The target is antibiotic biosynthesis monooxygenase from Nevskiaceae.

Target sequence: MSTTTRTGFAVVYQWRLKPGMEEQFRQAWEELTAILLATRGARGSRLHRTDNGHFVAYAQWPDQQTWERSCALHELDEKLSRRMLEAVEETWSPMLLTTVSDCLIPEHARHDRPDDTTH

Starting minibinder sequence: HVAGSDEAYEEIKALIEELISRFENGEYGKKVIKLAHKIVSKLDKPIDKLEAAIADPNTSDELRKKAKKALRKQKRLAQHFFDVAIAYFFNV

Nothing here has been measured; all structures and effects are predicted.

## Step 1

Q: Does p.Lys30Arg/p.Val32Ala undermine what the incumbent, the best binder so far, already does well?

A: Yes, it undermines predicted binding. In the binder's second helix, Arg30 gains a salt bridge to target Glu90 but, like lysine, sits near positively charged target Arg16. Ala32 gives up a faint contact with target Thr91, and binder His37 stops packing against target Leu85. These losses may outweigh the bridge. The starting design stays.

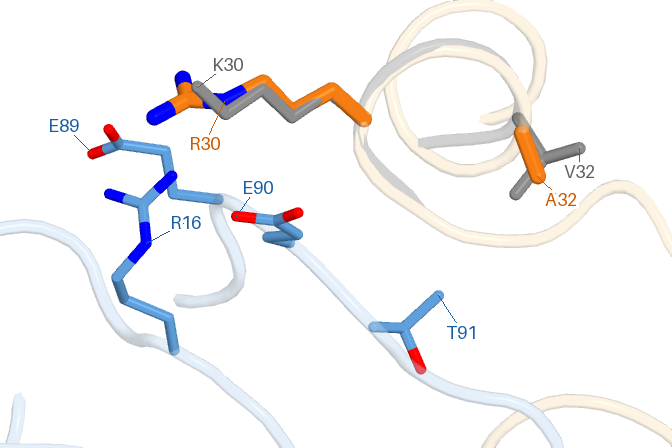
Swaps p.Lys30Arg/p.Val32Ala, with old side chains gray, new ones orange, and target Arg16, Glu90 and Thr91 blue. Only one of the repeated predictions is pictured each time, with dashes for its possible hydrogen bonds; the discussion ignores those that don't recur across predictions.

## Step 2

Q: Does the p.Ala87Lys/p.Asn91Gly variant represent an improvement?

A: No; predicted binding is about the same, so the incumbent stays. In the binder's third helix, Lys87 only grazes target Cys71, where alanine packed. In its tail, Gly91 keeps a backbone hydrogen bond to target Tyr13 but loses target Trp67, Ser70 and Cys71, suggesting that these contacts are dispensable.

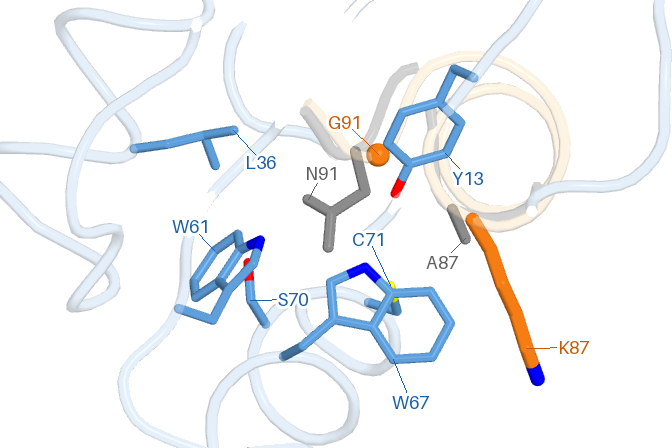
Swaps p.Ala87Lys/p.Asn91Gly near target Tyr13, Trp67, Ser70 and Cys71.

## Step 3

Q: Assess whether p.Lys30Asp/p.Ile33His damages binding to the target.

A: It does; predicted binding suffers badly, and both swaps are dropped. Binder Lys30 lay against target Glu90, and binder Ile33 against target Leu85, Val88 and Glu89. Polar histidine may suit that partly hydrophobic patch poorly, but the variant cannot be placed reliably, so its contacts are unknown.

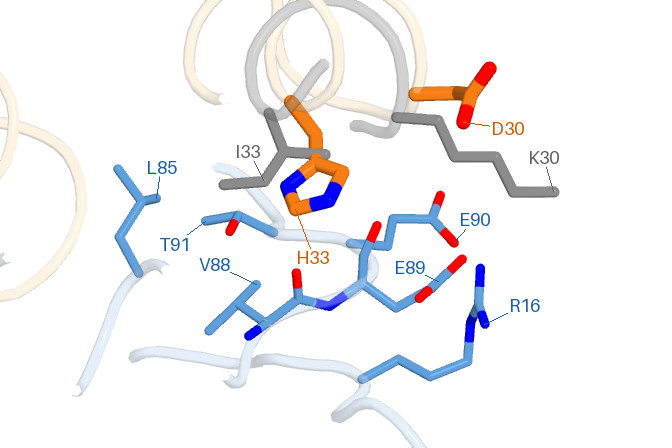
Swaps p.Lys30Asp/p.Ile33His with target Arg16, Leu85, Val88 and Glu90.

## Step 4

Q: Tell me whether p.Ile33Val/p.Phe82Val leaves binding better or worse than the incumbent's.

A: Worse, as modelled, so neither is kept. Binder Val33 leaves target Leu85 while picking up target Glu90 and Thr91. In the binder's third helix, Phe82 spanned target Glu78, Ser81 and Arg82; valine reaches only Glu78. Losing the ring's broad surface probably contributes.

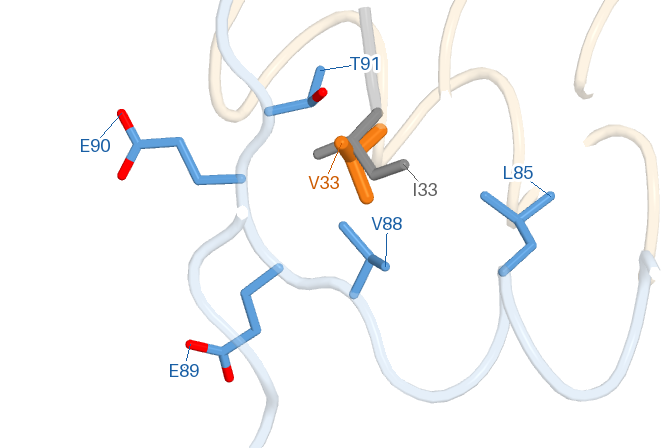
Swap p.Ile33Val beside target Leu85, Val88, Glu89, Glu90 and Thr91.

## Step 5

Q: Does p.Gly29Leu/p.Ala87Phe help or hurt?

A: It hurts predicted binding greatly and is discarded. Gly29, in a binder loop, hydrogen-bonded through its backbone to target Thr91, which leucine merely brushes. Binder Tyr28 loses its packing there too. Glycine's small size may ease that close approach. Binder Phe87 still rests on target Cys71, adding bulk without new partners.

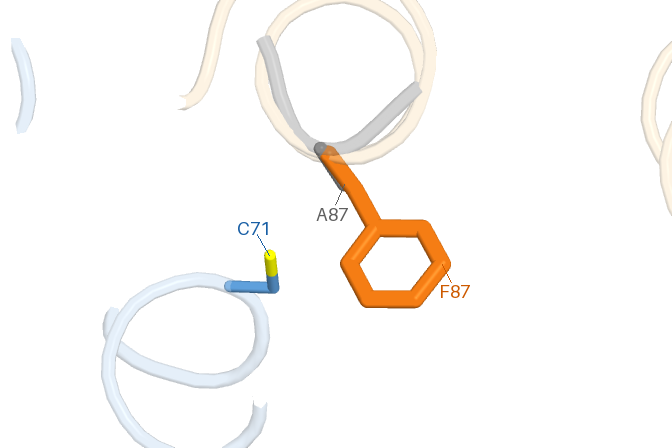
Swap p.Ala87Phe beside target Cys71.

## Step 6

Q: Does p.Asp44Leu/p.Phe90Tyr undermine the incumbent's strengths?

A: Yes, predicted binding weakens, and the incumbent stays. Uncharged Leu44 cannot keep the binder's salt bridge to target Arg82. In the binder's tail, Phe90 nestled among target Trp15, Phe25, Met84, Leu85 and Val88, whereas tyrosine retains only Met84. Its hydroxyl may be unwelcome in this hydrophobic pocket.

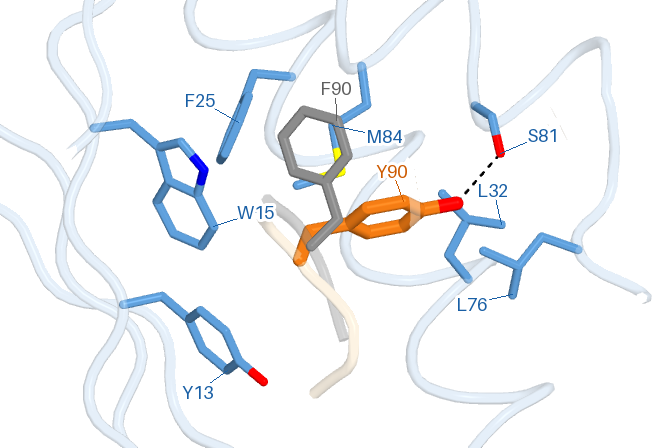
Swap p.Phe90Tyr with target Trp15, Phe25 and Met84.

## Step 7

Q: Is p.Asp44Glu/p.Phe82Leu an improvement in binding?

A: No, a predicted regression, and it is set aside. Binder Glu44 keeps the negative charge yet loses the bridge to target Arg82, so length seems to matter. Binder Leu82 covers target Glu78 and Ser81 but also misses Arg82. Even conservative swaps can lose a partner.

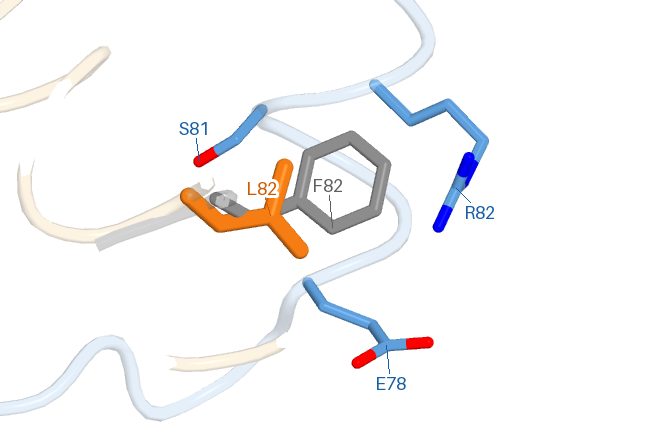
Swap p.Phe82Leu near target Glu78, Ser81 and Arg82.

## Step 8

Q: Assess whether p.Val32Ala/p.Val92Ala damages binding.

A: It doesn't; predicted binding is stable, though the incumbent remains. Binder Ala32 sheds only a glancing contact with target Thr91. At the binder's tip, Ala92 keeps target Tyr13 but loses target Trp15 and Trp29, while packing around target Leu85 rearranges. Neither valine appears essential.

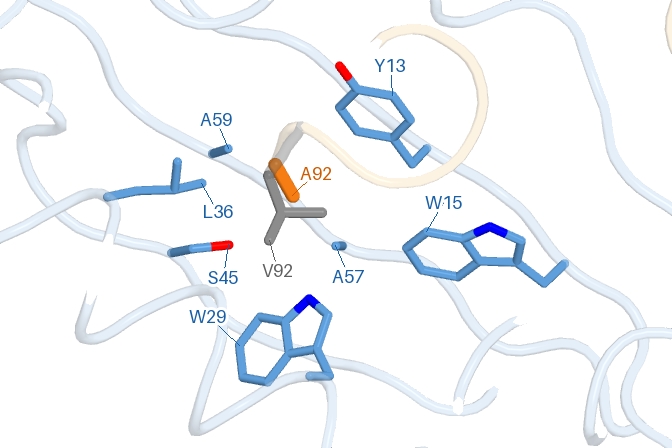
Swap p.Val92Ala with target Tyr13, Trp15 and Trp29.

## Step 9

Q: Tell me whether p.Lys30His/p.Phe81Lys binds better or worse than the incumbent.

A: Far worse, by prediction, so both swaps go. Binder His30 avoids the like-charge pairing with target Arg16 but only skims target Glu89 and Glu90. Binder Lys81 abandons target Leu85, against which phenylalanine packed. Replacing a hydrophobic contact with a charged side chain plausibly explains part of the drop.

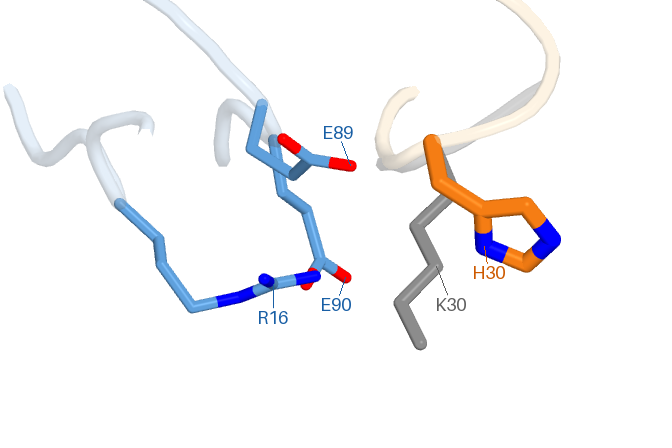
Swap p.Lys30His near target Arg16, Glu89 and Glu90.

## Step 10

Q: Does p.Ile86Asn/p.Val92Asn help or hurt?

A: It helps predicted binding and becomes the incumbent. Binder Asn86 trades packing on target Leu32, Leu76 and Ser81 for a hydrogen bond to that serine. Where valine only packed against aromatic rings, binder Asn92 hydrogen-bonds to target Thr33, the backbone of target Trp29 and, through its own backbone, target Ser45. It also rests against target Trp29 and Leu36. Well-paired amides apparently outweigh the tail's lost hydrogen bonds to target Trp15 and Trp67, though neither swap can be credited alone.

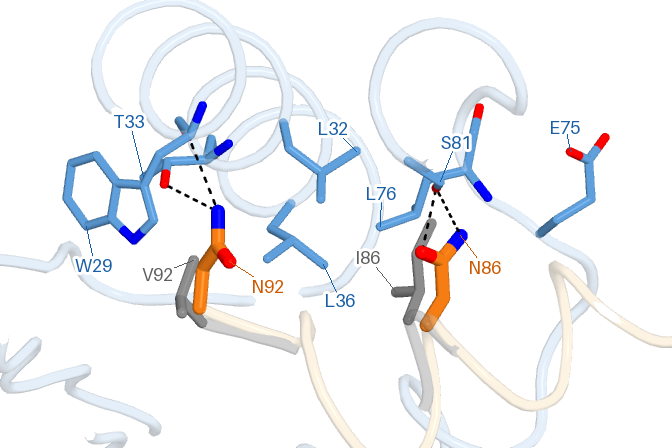
Swaps p.Ile86Asn/p.Val92Asn with target Trp29, Thr33, Leu36 and Ser81.

## Step 11

Q: Does p.Phe82Arg/p.Asn86Thr undermine what the incumbent does well?

A: Yes, predicted binding falls sharply, and neither is kept. Binder Arg82 holds target Glu78 but loses target Ser81 and Arg82, perhaps because the arginines repel. The shorter binder Thr86 no longer hydrogen-bonds to target Ser81, and binder Asn92 lets go of target Ser45.

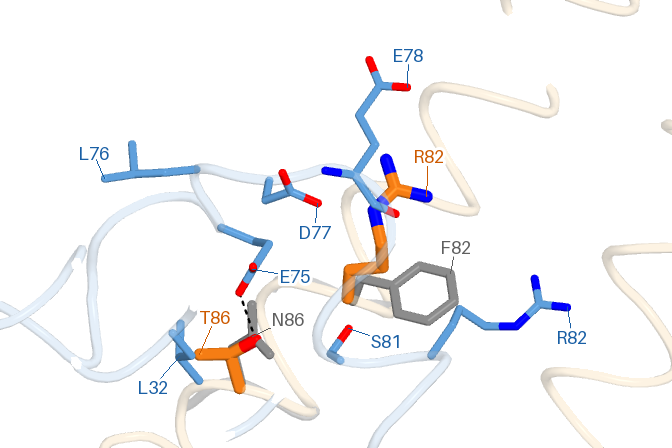
Swaps p.Phe82Arg/p.Asn86Thr near target Glu78, Ser81 and Arg82.

## Step 12

Q: Does p.Tyr28Leu/p.Phe82Gln represent an improvement?

A: No, a large predicted regression, so the incumbent stays. Binder Tyr28 stretched across target Thr91, Trp92, Ser93 and Pro94; leucine covers just Trp92 and Ser93. Binder Gln82 retains only target Glu78. Both sites seem to prefer a broad ring, although their separate costs are unknown.

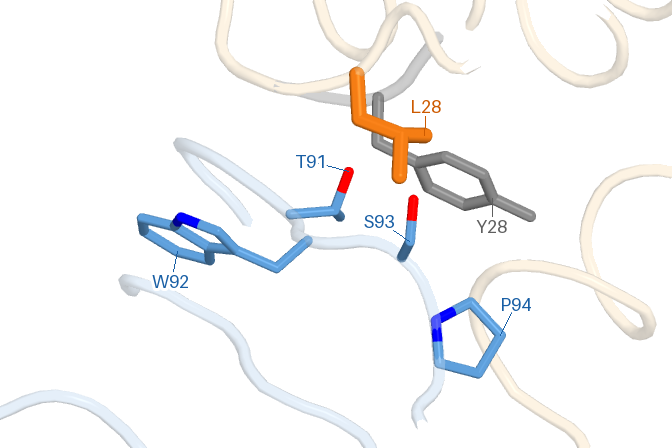
Swap p.Tyr28Leu beside target Thr91, Trp92, Ser93 and Pro94.

## Step 13

Q: Assess whether p.Ile33Arg/p.His37Tyr damages binding.

A: It does; predicted binding suffers severely, and the pair is dropped. In the incumbent, Ile33 lies along target Val88 through Thr91, while the binder's His37 hydrogen-bonds to the backbone of target Leu85 and Val88. Larger side chains may crowd this stretch, but without a dependable modelled complex that remains a guess.

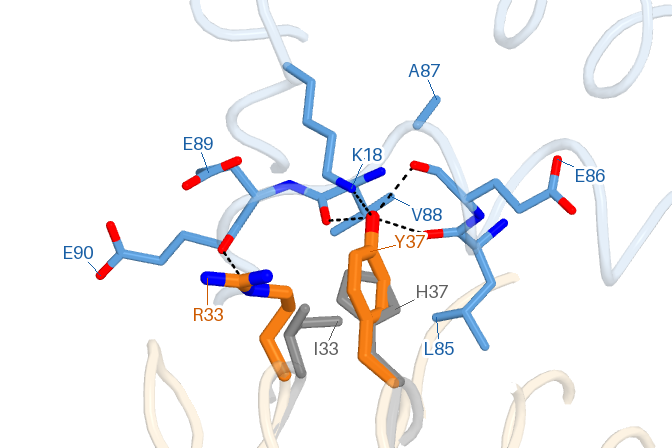
Swaps p.Ile33Arg/p.His37Tyr with target Leu85, Val88, Glu89 and Glu90.

## Step 14

Q: Tell me whether p.Ile33Glu/p.Ala87Tyr leaves binding better or worse.

A: Much worse, as computed, and the incumbent holds. Both positions keep their partners, so the contacts do not explain the result. Binder Glu33 could be repelled by target Glu89 and Glu90, or binder Tyr87 could fit awkwardly against target Cys71.

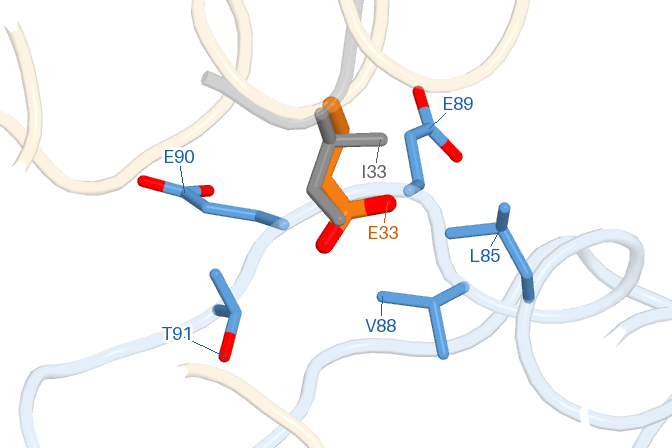
Swap p.Ile33Glu near target Val88, Glu89, Glu90 and Thr91.

## Step 15

Q: Does p.Asp44Lys/p.Gln79Met help or hurt?

A: It hurts predicted binding and is not carried forward. Binder Lys44 reverses the charge and forfeits the salt bridge to target Arg82, as leucine and glutamate also lost it. Binder Met79 scarcely reaches target Glu75, where glutamine packed. The missing bridge is a likely contributor.

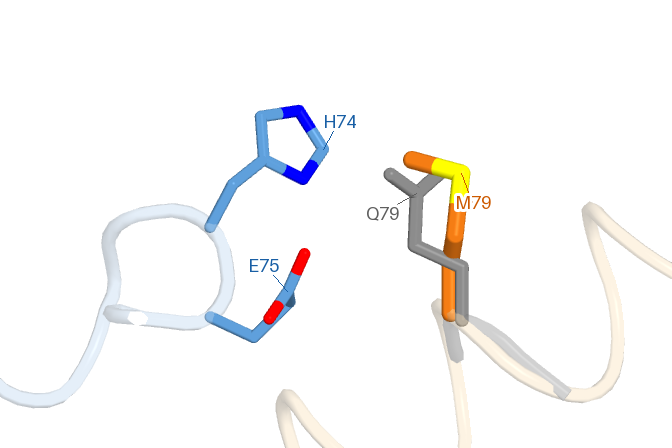
Swap p.Gln79Met beside target His74 and Glu75.

## Step 16

Q: Does p.Phe82Gln/p.Asp83Thr undermine the incumbent's hold on the target?

A: Yes, it is predicted to, so both are discarded. Binder Gln82 again misses target Ser81 and Arg82. Binder Thr83 still leans on target His74 but lacks aspartate's hydrogen bonds to that histidine and to the backbone of target Glu75. Either loss could matter.

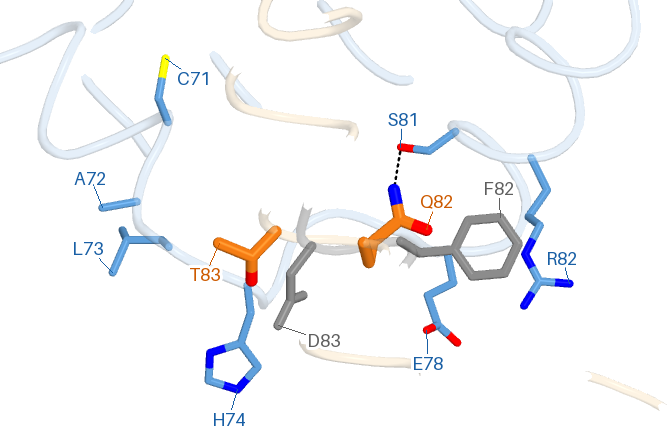
Swaps p.Phe82Gln/p.Asp83Thr with target His74, Glu78, Ser81 and Arg82.

## Step 17

Q: Is the p.Gly29Lys/p.Asp83His variant an improvement?

A: No, a predicted regression, and the incumbent stays. Binder Lys29 adds packing on target Glu90 and Trp92 but preserves only part of glycine's hydrogen bonding to target Thr91. Binder His83 moves from target His74 and Glu75 to target Ala72 and Leu73. The new contacts apparently fail to repay the old.

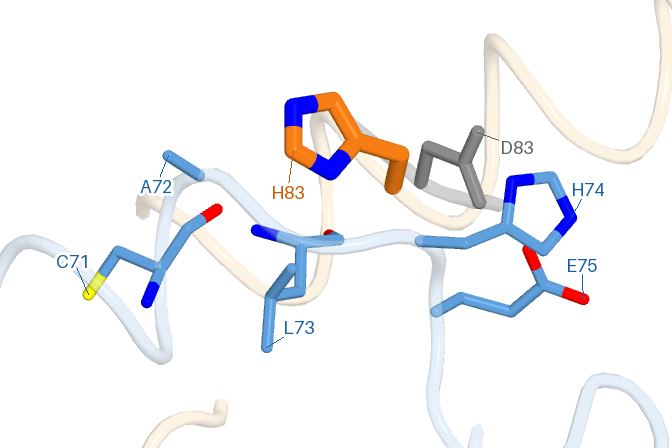
Swap p.Asp83His near target Ala72, Leu73, His74 and Glu75.

## Step 18

Q: Assess whether p.Lys31Glu/p.Ala78Leu damages binding.

A: It doesn't; predicted binding improves, and both swaps join the incumbent. In the binder's third helix, Leu78 reaches target Glu78, which alanine did not, perhaps using the glutamate's nonpolar stem. Binder Phe89 regains its backbone hydrogen bond to target Trp15. Binder position 31 makes no lasting target contact before or after, but its charge reversal could contribute indirectly.

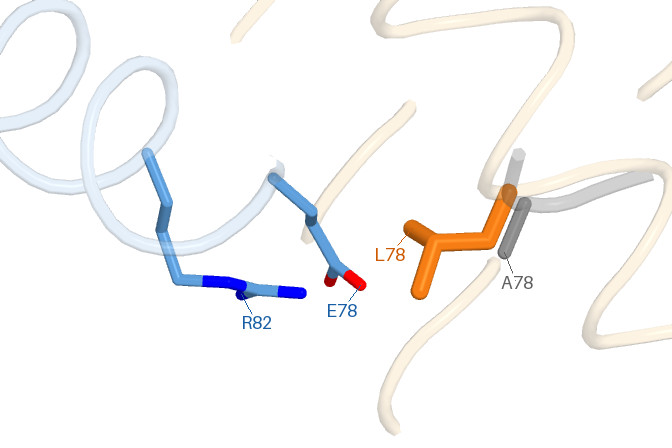
Swap p.Ala78Leu beside target Glu78 and Arg82.

## Step 19

Q: Tell me whether p.Tyr28Arg/p.Lys30Phe binds better or worse than the incumbent.

A: Far worse, as predicted, so neither is kept. Binder Arg28 holds only target Ser93, giving up tyrosine's contacts with target Thr91, Trp92 and Pro94. Binder Phe30 still meets target Glu90 and removes the positive charge near target Arg16, but any relief seems insufficient.

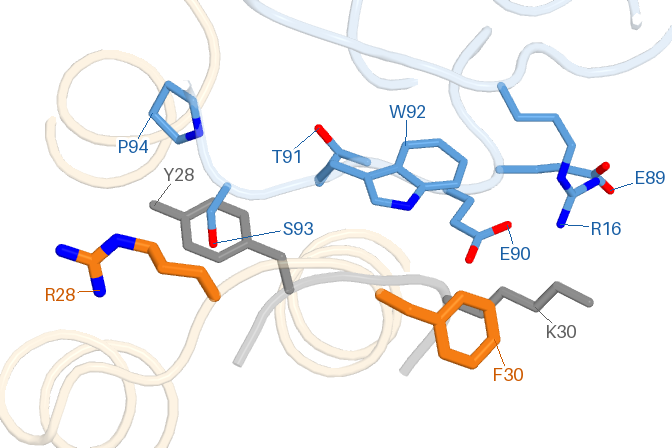
Swaps p.Tyr28Arg/p.Lys30Phe with target Arg16, Glu90, Trp92, Ser93 and Pro94.

## What the predictions favor

The best design comes from step 18 and carries p.Lys31Glu/p.Ala78Leu/p.Ile86Asn/p.Val92Asn. It is predicted to bind far better than the start, with a confidently modelled interface.

Final sequence: HVAGSDEAYEEIKALIEELISRFENGEYGKEVIKLAHKIVSKLDKPIDKLEAAIADPNTSDELRKKAKKALRKQKRLLQHFFDVANAYFFNN

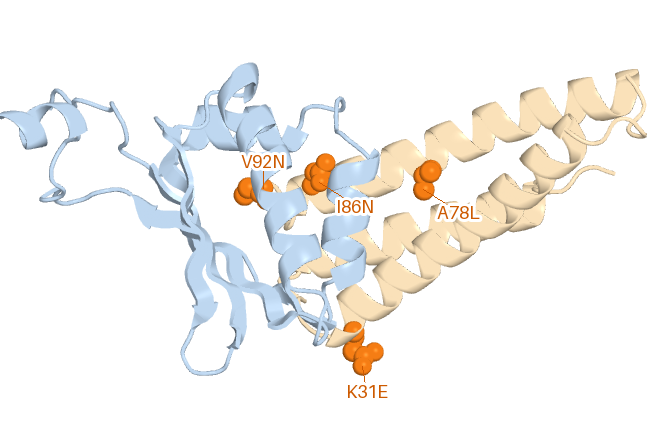
The final complex, with the target pale blue, the binder pale orange and side chains that differ from the start as orange spheres.

Because swaps come in pairs, preferences at single positions are inferences. Along target Val88 through Pro94, the predictions favor a binder with a broad aromatic ring at 28, glycine at 29 for close backbone bonding, and hydrophobic isoleucine at 33. They favor covering target Leu85 with binder Ala36, His37, Phe81 and Phe89, and filling the adjoining hydrophobic pocket with binder Phe90. Target Arg82 appears best served by the binder's short, acidic Asp44 and flat Phe82, with binder Leu78 extending the packing on target Glu78.

Polar side chains are favored where they find partners: binder Asp83 at target His74, binder Asn86 at target Ser81, and binder Asn92 at target Trp29 and Thr33. Binder positions 32 and 91 look more forgiving.

The predictions argue against removing the binder's rings at 28, 81 or 82, putting charge at 33, adding a hydroxyl at 90, or replacing Asp44. Aromatic rings at binder position 87 are also suspect, though each appears only alongside another plausible culprit.